Engineer: The target is a bacterial carrier domain-containing protein: MSLLNKVLAILDRELNLQGKAMAFTEETKLRDSLPQLDSMAIVNVVTTLEERFGFEFPEDQLDGAIFETVGTLLSCLNHLLPNEPNNGAAA

The starting nanobody, numbered sequentially along its chain, is: QLQLVESGGGLVQAGGSMRLSCAASGFIGRALVGWHRQAPGKQRELVAKIFRRVTFYDDSVKGRFTISRDNTKNTVYLQMNSLKVEDTAVYYCAATVRRGGINTEYWGQGTQVTVSS

This is the structural model for those sequences.
Amino acid sequence: MSLLNKVLAILDRELNLQGKAMAFTEETKLRDSLPQLDSMAIVNVVTTLEERFGFEFPEDQLDGAIFETVGTLLSCLNHLLPNEPNNGAAA
Amino acid sequence: QLQLVESGGGLVQAGGSMRLSCAASGFIGRALVGWHRQAPGKQRELVAKIFRRVTFYDDSVKGRFTISRDNTKNTVYLQMNSLKVEDTAVYYCAATVRRGGINTEYWGQGTQVTVSS
Repeated sequence: MSLLNKVLAILDRELNLQGKAMAFTEETKLRDSLPQLDSMAIVNVVTTLEERFGFEFPEDQLDGAIFETVGTLLSCLNHLLPNEPNNGAAA
Repeated sequence: QLQLVESGGGLVQAGGSMRLSCAASGFIGRALVGWHRQAPGKQRELVAKIFRRVTFYDDSVKGRFTISRDNTKNTVYLQMNSLKVEDTAVYYCAATVRRGGINTEYWGQGTQVTVSS
């Protein structure tokens, strides 16, 4: 499963979107466009990302800009995740 | 148990500025921390929240208030500028800590902010 699809599944679950997030693209706007993405939802999404991918966001890199679009979130994750084969990082 | 103590409240003239502090008894750098306020006869309302470096503001305070955090002091600040009489309220600090999928909410006792005309 691609990193995009894994992230979309997390968004779908944590925001209770009932499958609708699986149609999102990298251009899909998140913060200020999805009312479901409130402060608690961001806590839940960030915490789940850290747990599922086995990393911690550096304090200086977790700001509101990474939640501007799905693409900005993915770009941040690609920068932070280990540079290993995707099947290994996805396991 | 996490304890929160607000400070910095008082009397200020309209148009003035004031800075509130919320000191925590333990590390809050990974908590969702925020300020709420309650005016007499009204329900408590959200003012601002901060999670890591992500900030959230009620529309009534955007551009006038700034929330920030200093993790070395376990303290969250609310800088309030261009204060209005309608900002008069008791301001409460609240923190939500997520552990094992369970959110636990902690509240301070509040600090009075009075804006005079």

Analyst: All structures and outcomes here are computed predictions, not measurements.

Engineer: Would the binder substitutions R52L, V54K and R98H help or hurt the interaction?

Analyst: Hurt, and badly, the prediction says. In the starting template, binder R52 forms a salt bridge with target E50, V54 rests against target L62, D63 and G64, and R98 meets target V43, N44 and T47. The variant has no reliable pose, so contacts cannot identify the culprit.

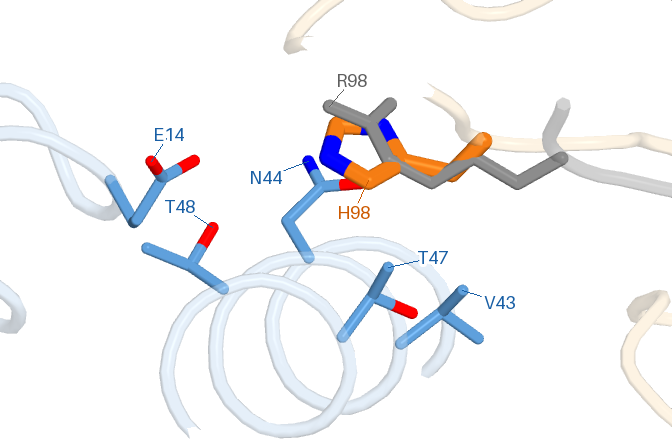
R98H near target V43, N44 and T47, with the old side chain gray, the new one orange and target residues blue. The close-ups each come from a single predicted structure, whose polar contacts are dashed; the text goes by what most predictions agree on, which may be fewer bonds.

Engineer: How would R52Y with T96I change engagement?

Analyst: It should strengthen it, and this becomes the template. Binder Y52 trades the salt bridge for a hydrogen bond to target E50, keeps target L62 and adds the neighboring F57, P58 and E59. Binder I96 touches target M40, as threonine did. The ring's wider coverage of the loop may explain the gain, though neither substitution is isolated.

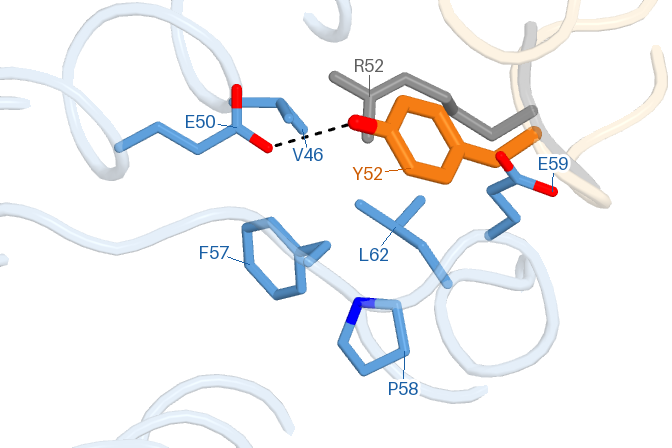
R52Y beside target E50, F57, P58, E59 and L62.

Engineer: Could L32T with R53H weaken the interaction?

Analyst: Yes, it likely weakens it greatly, and no dependable pose emerges. In the template, binder L32 lies on target S39 and V43, while R53 lies along target D60 and D63 and shares a backbone hydrogen bond with target L62. Less nonpolar bulk on the helix or less positive charge beside the acids could be responsible.

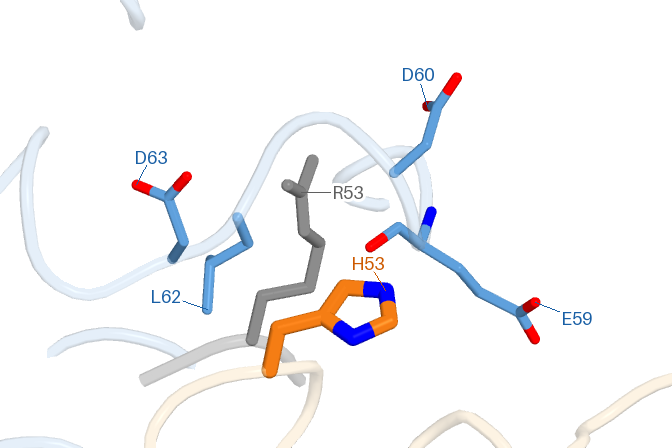
R53H near target D60, L62 and D63.

Engineer: Does combining L32T, T55W and F56L leave binding unchanged?

Analyst: No, predicted binding falls sharply, and the binder's placement becomes uncertain. Binder T55 had a backbone hydrogen bond to target R31, and F56 covered target S39 and I42. L32T recurs from the previous round, making it a suspect, but the other substitutions could also contribute.

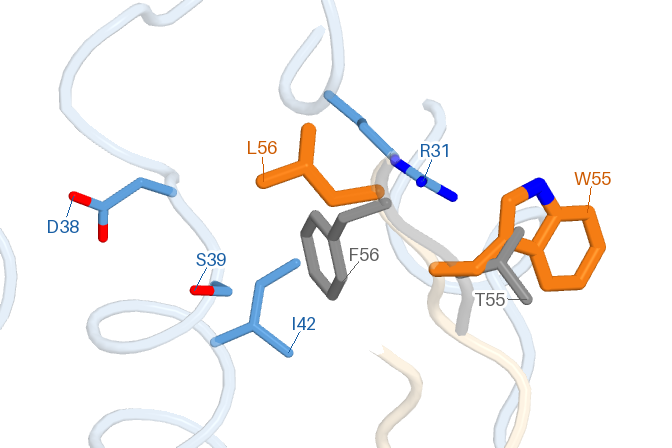
F56L and T55W laid onto the template's pose, near target R31, S39 and I42.

Engineer: Would F51T alone help or hurt?

Analyst: It is predicted to hurt severely. Binder F51, in CDR2, sits on target I42, V43 and V46, a hydrophobic helix face. The variant yields no trustworthy pose, but threonine is probably too small and polar to cover that surface.

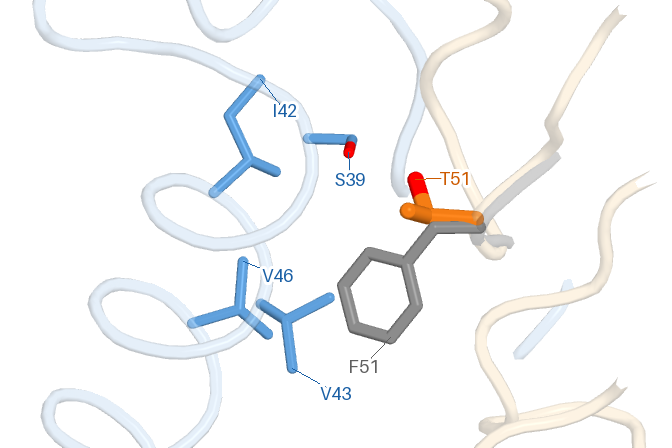
F51T laid onto the template's pose, near target I42, V43 and V46.

Engineer: How would Y52L change engagement?

Analyst: It weakens modelled engagement. Binder L52 retains target E59 and L62 but loses F57, P58 and the hydrogen bond to E50. Binder R30 also loses its salt bridge with target E56. In this template, leucine seems to fit the loop less well than tyrosine.

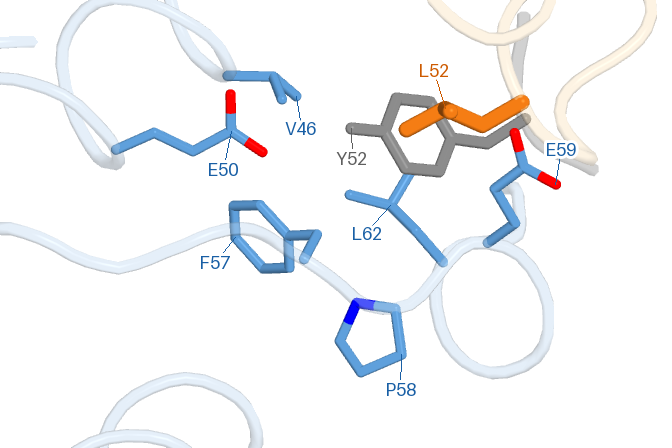
Y52L beside target E50, F57, P58, E59 and L62.

Engineer: Could R98K weaken the interaction?

Analyst: Unlikely; it should strengthen it, and K98 joins the template. In CDR3, arginine touched target V43 and T47 and hydrogen-bonded to N44 and T47. Lysine keeps the positive charge, the bond to target N44 and the packing on T47. It adds no contact, so the contacts leave the gain unexplained.

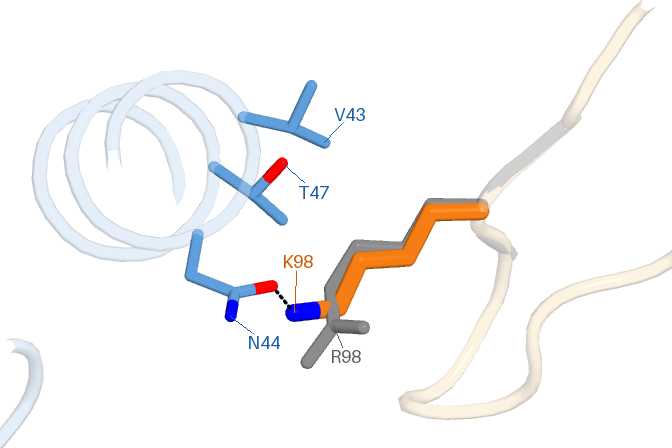
R98K beside target V43, N44 and T47.

Engineer: Does F27N with T55N leave binding unchanged?

Analyst: Yes, predicted binding is about the same, so the template stays. Binder N27 only grazes target E59, where phenylalanine packed. Binder N55 keeps the hydrogen bond to target R31, plausibly because a backbone bond asks little of the side chain.

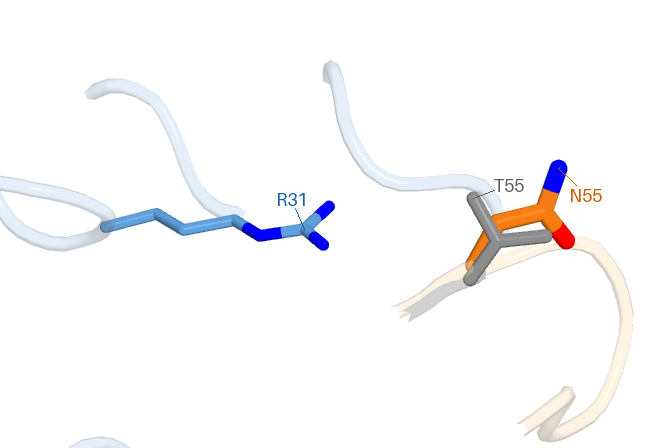
T55N beside target R31.

Engineer: Would L32R with R53G help or hurt?

Analyst: Hurt, by a wide predicted margin, with no settled pose. Binder position 32 would bring a charge against nonpolar target V43, while glycine removes the side chain that lay along target D60 and D63 and loosens the backbone. Either could matter.

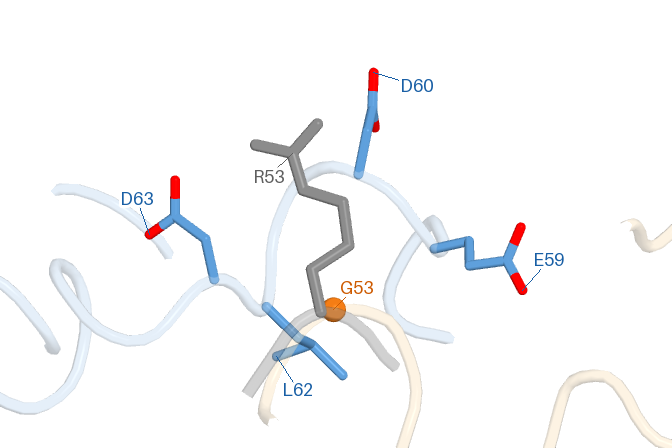
R53G near target D60, L62 and D63.

Engineer: How would I96T change engagement?

Analyst: It should leave it essentially unchanged, and the template keeps I96. Threonine only brushes target M40, which binder L32 now contacts. This reversal suggests that tyrosine supplied most of the gain in the second round.

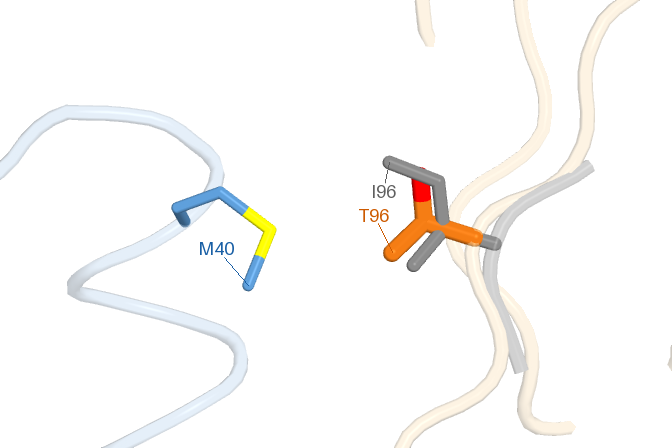
I96T beside target M40.

Engineer: Could Y52F, I96T and G101S together weaken the interaction?

Analyst: Unlikely; they should strengthen it, and all three enter the template. Binder F52 gives up the hydrogen bond to target E50, keeps F57, E59 and L62, and picks up P58. Binder T96 skims target M40, and position 101 makes no lasting contact before or after. The tyrosine hydroxyl looks dispensable, though no single substitution can take the credit.

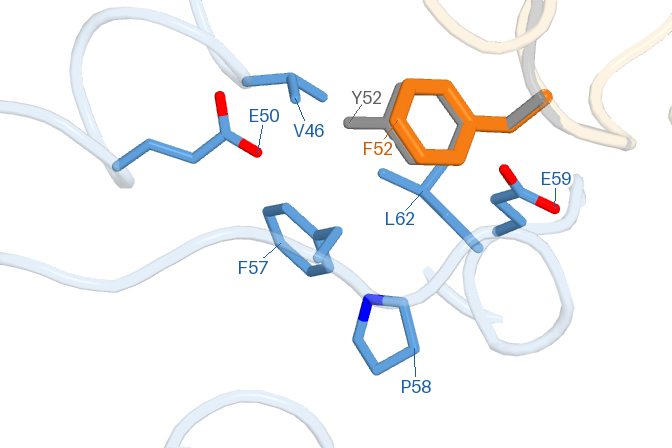
Y52F beside target E50, F57, P58, E59 and L62.

Engineer: Does combining F27K, K49H and F51L leave binding unchanged?

Analyst: No, computed binding drops steeply. Binder K27 lets go of target E59, H49 preserves the hydrogen bond to target S39, and L51 holds target I42 and V43 but misses V46. Reduced helix coverage would fit the F51T result, although the other substitutions may share the blame.

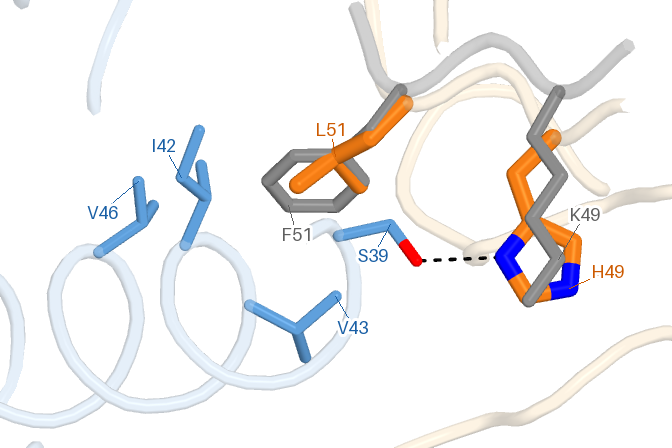
F51L and K49H near target S39, I42, V43 and V46.

Engineer: Would F27H, F56L and T96L help or hurt?

Analyst: They are expected to hurt greatly. Binder H27 hydrogen-bonds to target E59 and L96 settles on target M40, but L56 loses the ring's hold on target S39 and I42. That loss is a plausible cause, though it is not isolated.

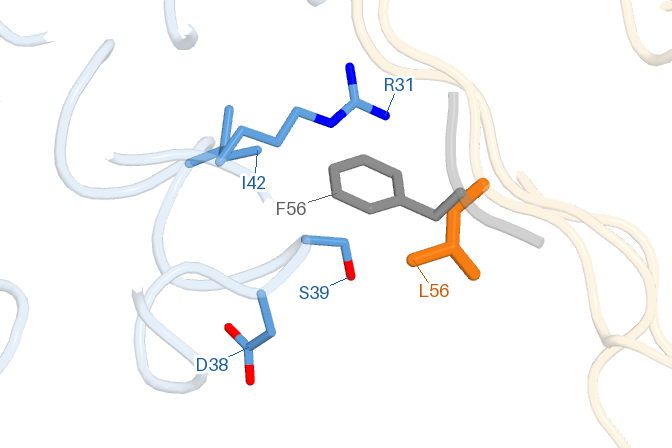
F56L near target R31, D38, S39 and I42.

Engineer: How would K49Q with F52V change engagement?

Analyst: Modelled engagement stays about level, and the template stands. Binder Q49 still hydrogen-bonds to target S39. Binder V52 keeps target E59 and L62 but loses F57 and P58, and some packing elsewhere goes too, including binder F51 on target I42. The contacts do not explain this tolerance, but a ring at 52 is apparently not essential.

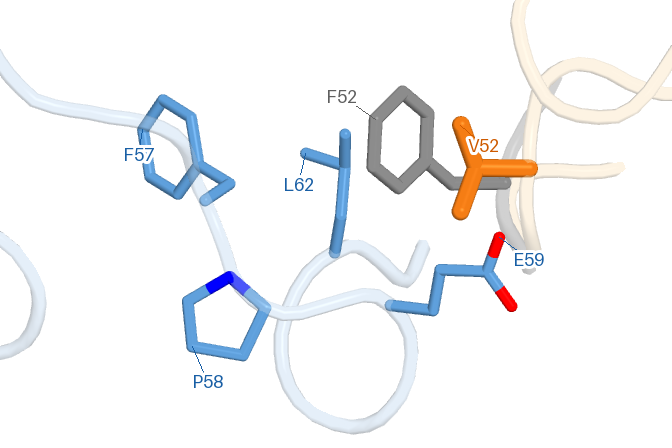
F52V beside target F57, P58, E59 and L62.

Engineer: Could F27V, L32D and R53I weaken the interaction?

Analyst: Yes, a large loss is predicted, with no reliable placement. Binder F27 had touched target E59. Aspartate at 32 would put a charge by target V43, and isoleucine at 53 removes one that complemented target D60 and D63. Their effects cannot be separated.

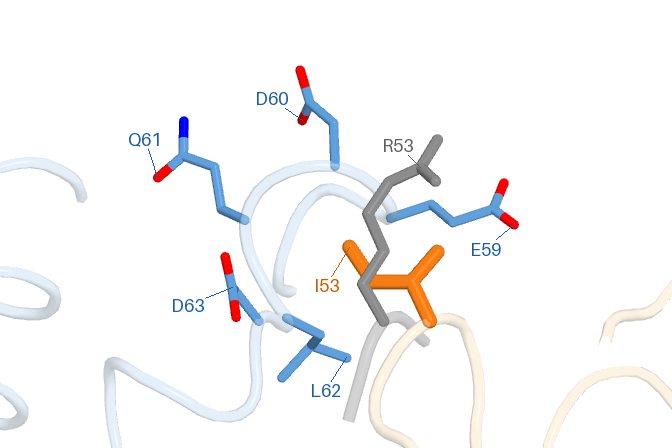
R53I near target D60, L62 and D63.

Engineer: Does combining R30Q, L32R and F56S leave binding unchanged?

Analyst: No, expected binding goes far down, and the pose is unresolved. Glutamine cannot keep binder R30's salt bridge with target E50, and the other substitutions replace the hydrophobic side chains covering target S39, I42 and V43. Any of these could contribute.

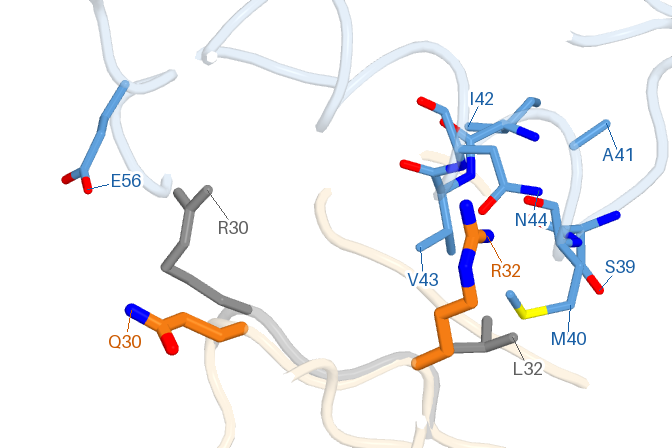
R30Q and L32R laid onto the template's pose, near target S39, M40, V43 and E56.

Engineer: Would F51W with F52H help or hurt?

Analyst: Hurt, according to the prediction. Binder W51 keeps the helix contacts and reaches target L62. Binder H52 hydrogen-bonds to target E59 but loses F57 and P58. Binder F27, V54 and K98 also lose packing on target E59, L62 and V43, respectively. Tryptophan's bulk may shift its neighbors, or histidine may be too polar here.

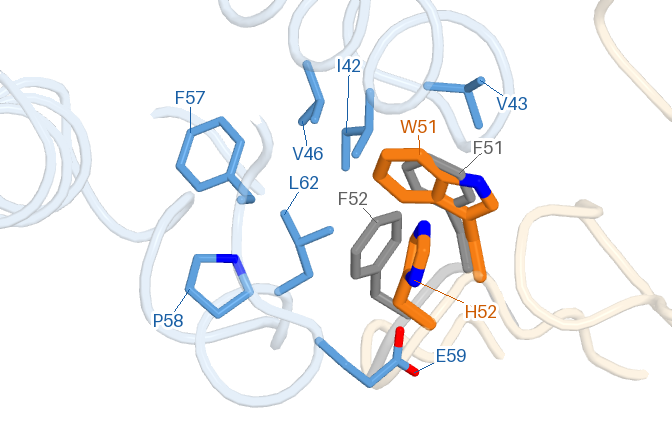
F51W and F52H near target I42, V43, V46, E59 and L62.

Engineer: Which design ranks highest overall?

Analyst: The template from round eleven, which carries R52F, R98K and G101S relative to the start and is predicted to bind far better: QLQLVESGGGLVQAGGSMRLSCAASGFIGRALVGWHRQAPGKQRELVAKIFFRVTFYDDSVKGRFTISRDNTKNTVYLQMNSLKVEDTAVYYCAATVKRGSINTEYWGQGTQVTVSS

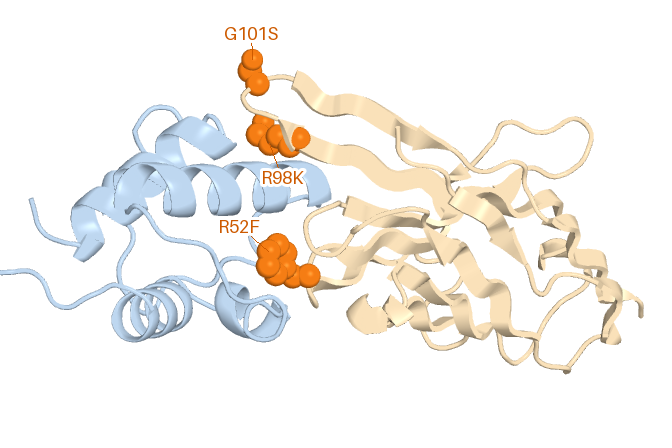
The final complex, with the target pale blue, the binder pale orange and side chains that differ from the start as orange spheres.

Engineer: What does this target want from a binder?

Analyst: The predictions favor hydrophobic cover for the target helix at S39, I42, V43 and V46, supplied by binder F51, L32 and F56. The evidence is cleanest for F51, since the other two change only in combinations. Against the target's loop from F57 to L62, they favor phenylalanine or tyrosine at binder position 52, though valine is tolerated alongside K49Q.

Around that core, they prefer lysine to arginine at binder position 98, facing target N44 and T47. The best design also retains R30 against target E50, and R53 and V54 along the target's D60 to G64 stretch, though their individual value is unresolved. Binder positions 27, 49, 55 and 96 each accept some variation.

The predictions argue against shrinking binder F51 or F56 and against pairing W51 with H52. They also disfavor every variant with a polar or charged residue at binder position 32, including all those that replace R53.